# Sequence changes in a minibinder designed against YbaB

The target was the conserved DNA-binding protein YbaB from Lentzea.

Target sequence: MNNPELEARNAALRGQVDSMLANLEQQTAQLKQAQAEAMSKVGRASSPDGLVEVTVNAGGIVTGVTFAPAAFDRSTPEKLGQSVVATIQRAALNAREQADAVLAPYQQGIPDLPDLFPGMPSLKDLIPTPPPVVQPQAQPQPQRRDDDEPPESFMDRRGSQW

Starting binder: QDVPAIFYEALRRIRRNLRRAMGGGFSRPVMIIIFRNAQQPIAKLRKILKKEAEEEEEEEAAARRRRRR

A model of the two together, with the target as the first chain:
């Protein structure tokens, strides 16, 4: 009949569970707000010659391409096309850098991530795998006593006017 | 209901929220953070459930010894 200590302990345990769940929900709501701010960023870039400007939104969509008035006099269609592609890539990087800055306070340290639940994708599946590194380190330098050039250098630099 | 049921429901709620986040338009970097934030609570809940199961097993063993006498 007298189990007030057990009831108090069970109430404390329920309180700890409720606080844990509330903290997770608060952290997720903060991340939702931070992602929304990150997605509002706009990346910009100009080509080095100033003939092309590009804007890209945080989702990676190009939202604007502008040519300077002199672009069609000072360049060719093929060069402008290549310049637009390079400028898009830099604008997209700029947009990502701004978005990453918003998220940086939340990205301190990423430890090993064990599987959380059966039947759910592993977090390893969410993280891109870098290309394998082919060798551990050493780069022996063969000691050429002579020959590659030269002389013969004539043959493989493709340099001759041909 | 009882204490284990509260912890099992908490785990189910966390699992459901993680599944919803996976389909909810979060970027990969944000999903990594969300999953990382869930690691400690999930491990803590599972540890409590394991301890409760061990205590229940010990109580059953003790009750069997008393009934055999």
């Amino acid at each position: 009949m007298n189990n007030p200590e057990l009831e108090a302990r069970n109430a404390a345990l329920r309180g700890q569970v409720d606080s844990m769940l509330a903290n997770l929900e608060q952290q997720t709501a903060q991340l939702k707000q931070a992602q929304a701010e990150a997605m509002s960023k706009v990346g910009r870039a100009s080509s080095p010659d100033g003939l092309v400007e590009v804007t890209v939104n945080a989702g990676g969509i190009v939202t604007g391409v502008t040519f300077a008035p002199a672009a069609f006099d000072r360049s060719t269609p093929e060069k402008l096309g290549q310049s637009v592609v390079a400028t898009i890539q830099r604008a997209a990087l700029n947009a990502r850098e701004q978005a990453d800055a918003v998220l940086a306070p939340y990205q301190q340290g990423i430890p090993d991530l064990p599987d959380l639940f059966p039947g759910m994708p592993s977090l390893k599946d969410l993280i891109p795998t870098p290309p394998p590194v082919v060798q551990p380190q050493a780069q022996p330098q063969p000691q050429r006593r002579d020959d590659d050039e030269p002389p013969e250098s004539f043959m493989d630099r493709r340099g001759s006017q041909w | 209901q009882d204490v284990p049921a509260i912890f099992y429901e908490a785990l189910r709620r966390i699992r459901r929220n993680l599944r919803r986040a996976m389909g909810g338009g979060f970027s990969r970097p944000v999903m990594i953070i969300i999953f990382r934030n869930a690691q400690q609570p999930i491990a803590k809940l599972r540890k409590i459930l394991k301890k409760e199961a061990e205590e229940e097993e010990e109580e059953e063993a003790a009750a069997r010894r008393r009934r055999r006498r």

All structures and binding effects described here came from computation rather than measurement.

## A10R, L18M and F35Q

Binder Ala10 grazed target Val17 and Leu21, Leu18 had no steady partner, and Phe35 packed against target Leu123 and Leu126. The variant underperformed the starting design by a wide margin in silico. The binder shifted and Arg10 formed a salt bridge with target Asp18, but neither Met18 nor Gln35 held a contact. Losing the aromatic packing may have contributed.

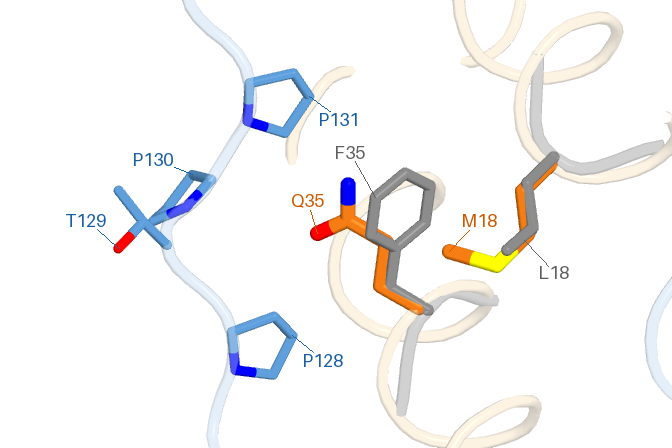
F35Q and L18M near target Pro128 to Pro131, with old side chains gray (overlaid on the new pose), new ones orange and target residues blue. Here and below, any dashes link polar atoms that lie close in one sampled model; the text goes by what most predictions agree on, which may be fewer bonds.

## R36L

Binder Arg36 had no steady partner. With leucine there, the design was inferior by the score. Leu36 reached target Ile110, Leu113 and Leu123 in a shifted pose, so added hydrophobic contact was evidently not enough.

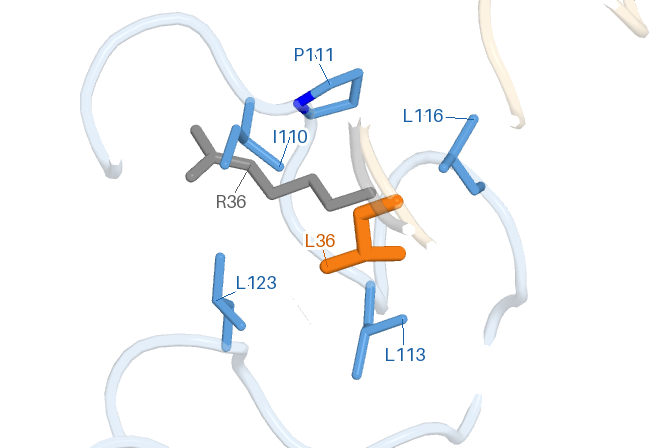
R36L with target Ile110, Leu113 and Leu123.

## R13P

Arg13, in the binder's first helix, lay against target Leu21. This variant underperformed severely in silico. Pro13 kept the contact, but the binder moved, possibly because proline lacks the amide hydrogen that a regular helix requires.

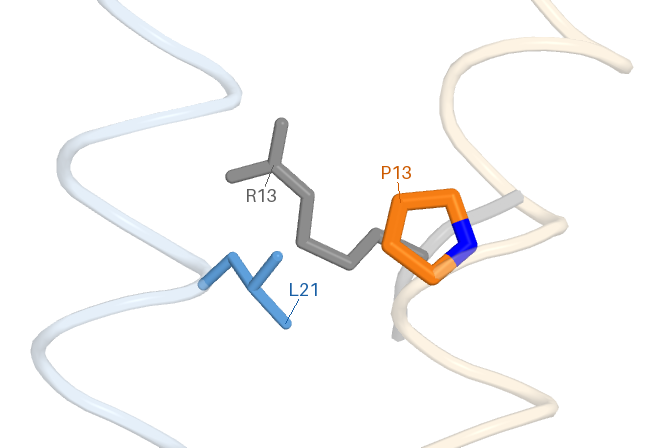
R13P beside target Leu21.

## I14F, F26A and I33M

Binder Ile14 touched target Leu21 and Leu24, Phe26 touched Lys32, and Ile33 touched Leu31, Tyr106 and Gln107. By the score, the variant was greatly inferior. It could not be placed reliably on the target, and no single change could be blamed.

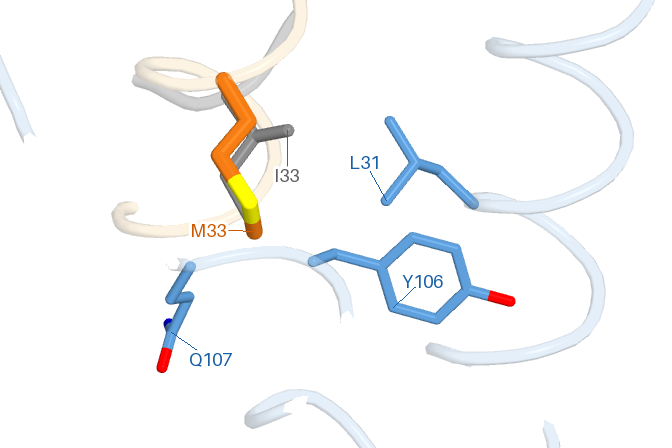
I33M overlaid on the earlier pose, with target Leu31, Tyr106 and Gln107.

## I33L

Ile33, in the binder's second helix, sat against target Leu31, Tyr106 and Gln107. The leucine variant outperformed the starting design in silico and became the template. Leu33 kept all these partners, while binder Arg36 gained a hydrogen bond to the backbone of target Tyr106 and Asn37 packed against target Gln27. Leucine, which branches farther from the backbone, may have suited both the helix and this largely hydrophobic site.

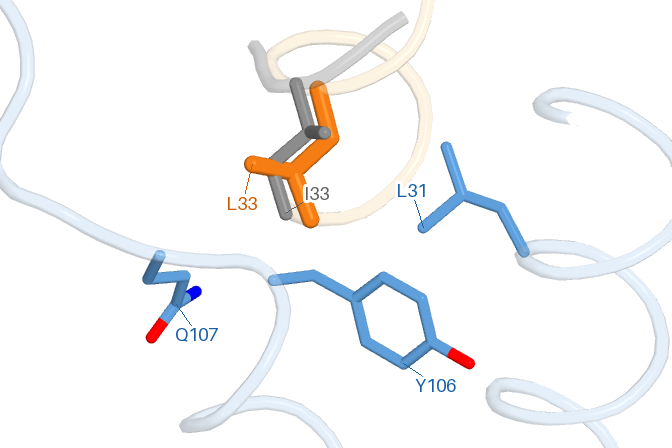
I33L among target Leu31, Tyr106 and Gln107.

## L18N

In the new template, binder Leu18 rested on target Phe117 and Met120. Asparagine there proved far inferior by the score. Asn18 found no steady partner, and as the binder shifted, its Phe7 left target Leu13 and Val17. A small polar amide was probably a poor match for the nonpolar patch.

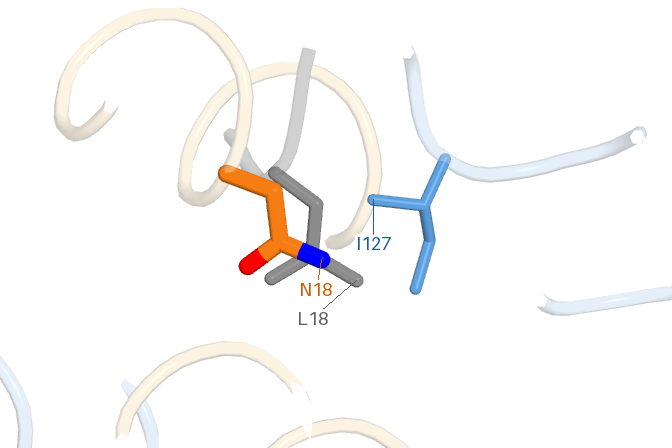
L18N near target Ile127.

## R15L

Binder Arg15 packed against target Phe117 and Met120 and hydrogen-bonded to the backbone of Pro118. The variant underperformed in silico. Leu15 made no lasting contact, and binder Leu11, Ile14 and Leu18 lost target Phe117 in the altered pose. Arginine's reach may have helped hold this segment nearby.

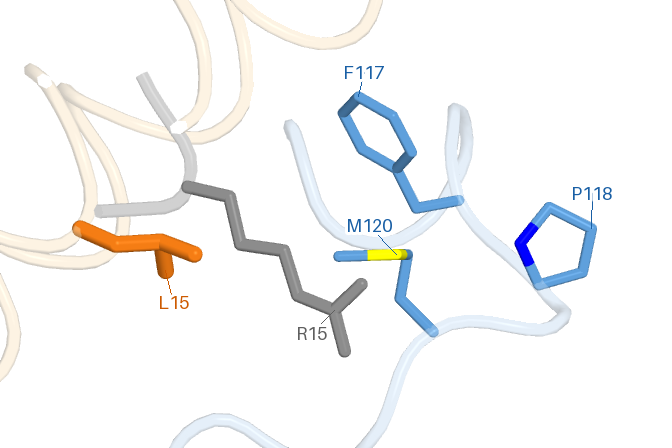
R15L with target Phe117, Pro118 and Met120.

## P41E

Pro41, in the binder's second helix, contacted target Met20. The score rated the glutamate variant inferior. Glu41 still touched Met20, but the pose changed and binder Phe7 lost target Val17. A charge may have been unwelcome beside this nonpolar surface.

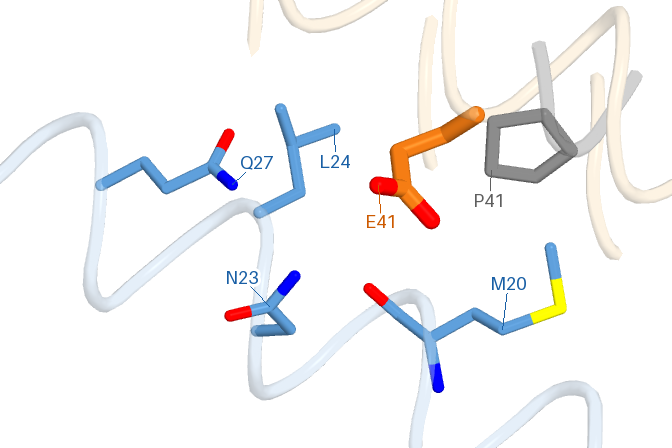
P41E with target Met20, Asn23, Leu24 and Gln27.

## D2E, N17H and P29E

Binder Asp2 had no steady partner, Asn17 brushed target Glu25, and Pro29 brushed target Leu103. The variant was superior by the score, and all three changes entered the template. Glu2 hydrogen-bonded to target Asn10, while His17 packed against target Leu24, Glu25 and Thr28 and hydrogen-bonded to Thr28. Glu29 had no stable contact. The longer reach of Glu2 and His17 plausibly helped, although neither was tested alone.

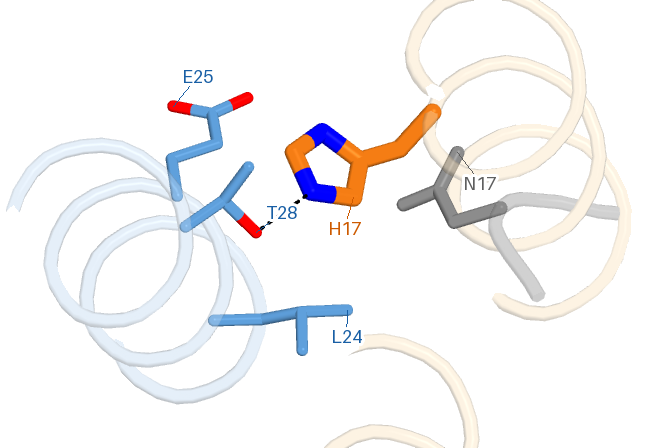
N17H against target Leu24, Glu25 and Thr28.

## S27T, R36L and N37L

Binder Ser27 hydrogen-bonded to target Gln35 through both backbone and side chain, Arg36 grazed target Ile110, and Asn37 lay on target Gln27. In silico, the variant underperformed the template. Thr27 preserved the hydrogen bonds and both leucines reached target Ile110, but the binder shifted, its Phe7 leaving target Leu13 and Val17 and its Ile14 leaving Leu24. Those losses may have outweighed the gains.

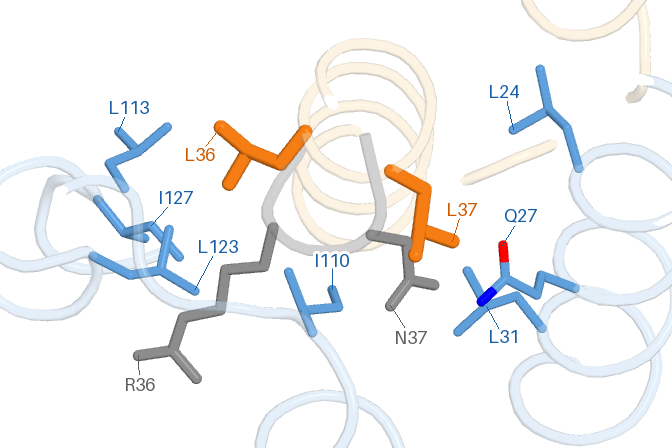
R36L and N37L with target Gln27, Ile110, Leu113 and Leu123.

## N37L, P41T and E56Q

Binder Asn37 touched target Gln27, Pro41 touched target Met20, and Glu56 had no steady partner. The variant was about level with the template by the score and was not retained. Leu37 added target Ile110, and Gln56 reached target Leu6 and Asn10. In the shifted pose, however, Thr41 only skimmed Met20 and binder Phe7 lost its packing, suggesting an even trade.

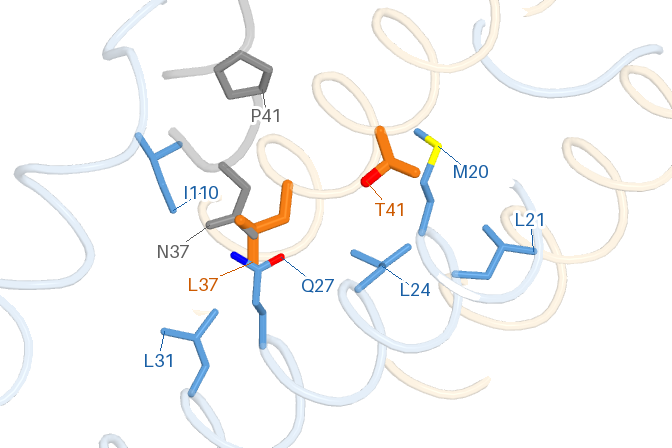
N37L and P41T with target Met20, Gln27 and Ile110.

## R13Y, S27M and F35W

In the template, binder Arg13 formed a salt bridge with target Asp18 and packed against Leu21, Ser27 bonded to target Gln35, and Phe35 touched target Leu123. The variant underperformed heavily in silico. It adopted a different pose, with Tyr13 against target Glu78, Gly81 and Gln82, and with Met27 and Trp35 unengaged. Altering several anchors together probably undermined the original arrangement.

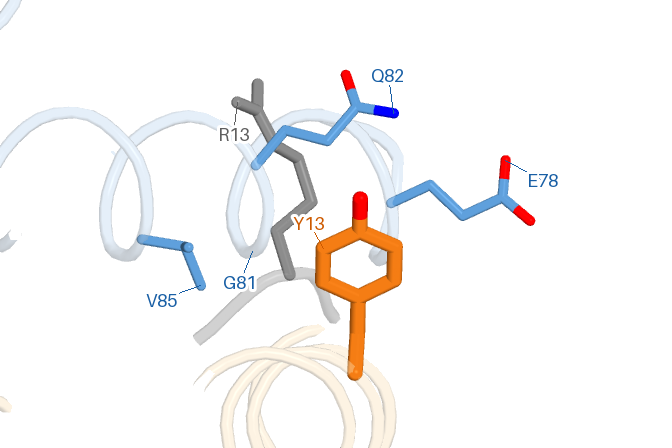
R13Y with target Glu78, Gly81, Gln82 and Val85.

## S27V, M31A and F35L

Binder Ser27 bonded to target Gln35, Met31 had no regular partner, and Phe35 rested on target Leu123. This combination was far inferior by the score. No dependable pose emerged, so the cost of removing the hydroxyl could not be separated from that of shrinking the two hydrophobic side chains.

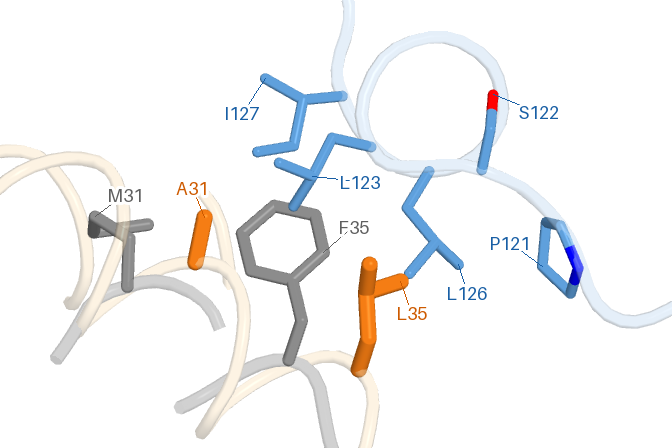
F35L and M31A overlaid on the earlier pose, near target Leu123, Leu126 and Ile127.

## F26H

Phe26, in the loop between the binder's helices, lay across target Thr28 and Lys32. Histidine there underperformed in silico. His26 kept only Lys32, and hydrogen bonds from binder Gly25 to target Gln35 and from Glu2 to target Asn10 disappeared. The smaller, more polar ring probably supported the loop less well.

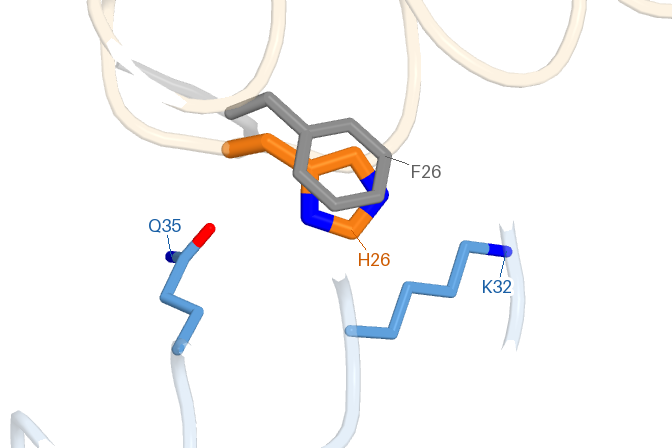
F26H with target Lys32 and Gln35.

## F26N, A38K and A43Y

Binder Phe26 covered target Thr28 and Lys32, Ala38 contacted target Leu24, and Ala43 had no steady partner. The score placed the variant far below the template, and its position on the target was uncertain. Loss of the ring or crowding by Lys38 could have contributed.

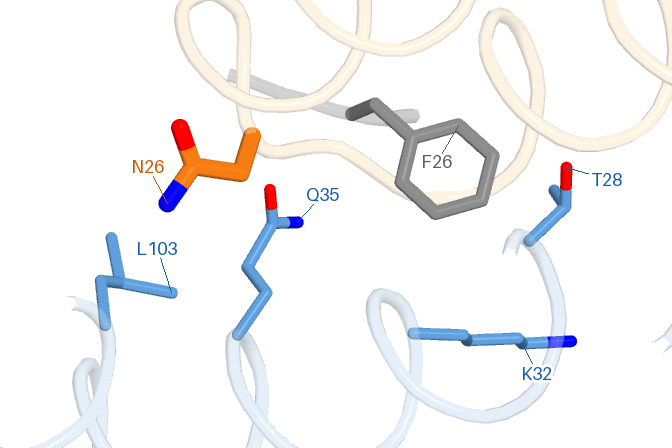
F26N overlaid on the earlier pose, with target Thr28, Lys32, Gln35 and Leu103.

## S27G

Binder Ser27 engaged target Gln35 through its backbone and hydroxyl. The glycine variant was inferior by the score. Only the backbone bond remained and the binder moved, consistent with a role for the hydroxyl or with a more flexible loop.

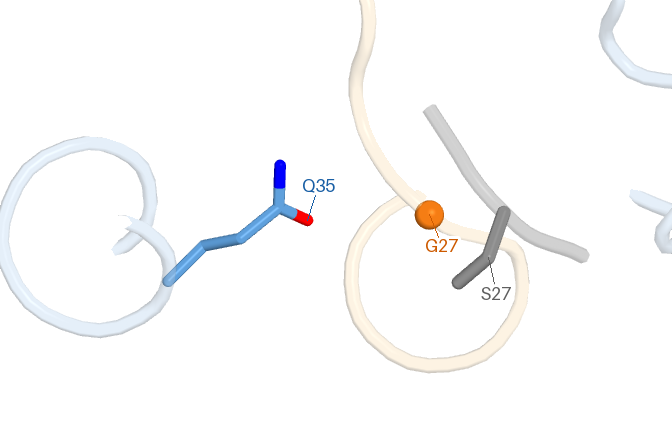
S27G beside target Gln35.

## A10L

Binder Ala10 sat against target Val17. The variant performed comparably to the template in silico and was not carried forward. Leu10 also reached target Leu21, but the binder shifted and its Glu2 and Ile6 lost target Asn10, perhaps cancelling the gain.

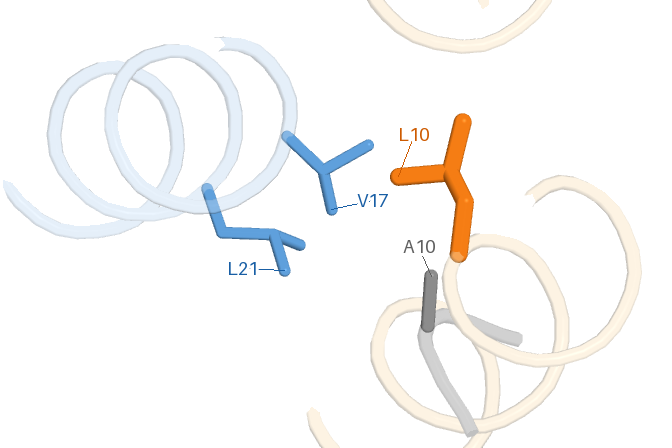
A10L with target Val17 and Leu21.

## R13D, M22L and F26Q

Binder Arg13 paired with target Asp18 and touched Leu21, Met22 had no steady partner, and Phe26 lay on target Thr28 and Lys32. The variant was greatly inferior by the score. Leu22 reached target Leu126, but Asp13 lost the salt bridge and Gln26 lost Thr28. Like charges near target Asp18 and poorer loop packing were both plausible causes.

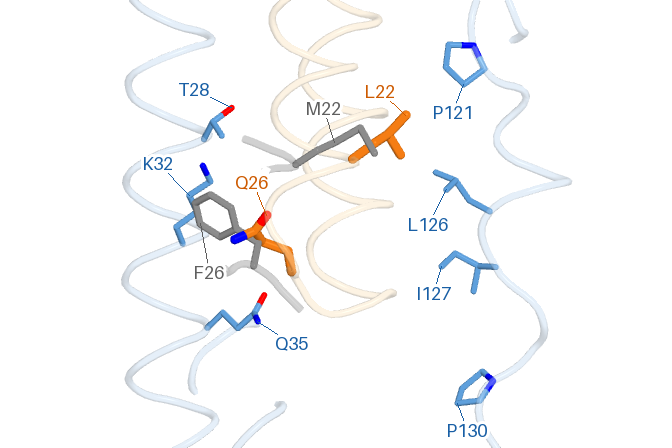
M22L and F26Q with target Thr28, Lys32, Gln35 and Leu126.

## Final design

The best design carried D2E, N17H, P29E and I33L. It outperformed the starting binder by a large margin in silico and had a confidently predicted interface.

Final binder: QEVPAIFYEALRRIRRHLRRAMGGGFSREVMILIFRNAQQPIAKLRKILKKEAEEEEEEEAAARRRRRR

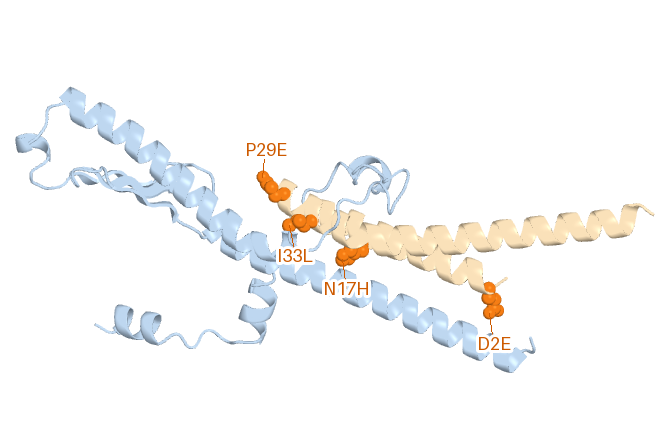
The final complex, with the target pale blue, the binder pale orange and side chains differing from the start as orange spheres.

## What the predictions favored

The modelled interface followed the target's helical stripe of Leu13, Val17, Met20, Leu21 and Leu24, covered by nonpolar binder residues Val3, Ile6, Phe7, Ala10, Ile14, Ala38, Pro41 and Leu45. Leucine was preferred to isoleucine at binder position 33, against target Leu31 and Tyr106. Phenylalanine was favored at 26 and probably at 35, although the latter was never changed alone.

Polar contacts bordered this surface: binder Arg13 with target Asp18, His17 with Thr28, Glu2 with Asn10, and Gly25 and Ser27 with Gln35. The predictions favored keeping them, along with binder Arg15 and Leu18, although these two were not steady contacts in the final model.

They disfavored proline at binder position 13, asparagine at 18, glycine at 27, glutamate at 41 and polar replacements for Phe26. Extra leucines at 10, 36 or 37 brought no net gain, and variants carrying them shifted the pose, often giving up existing contacts along the target helix.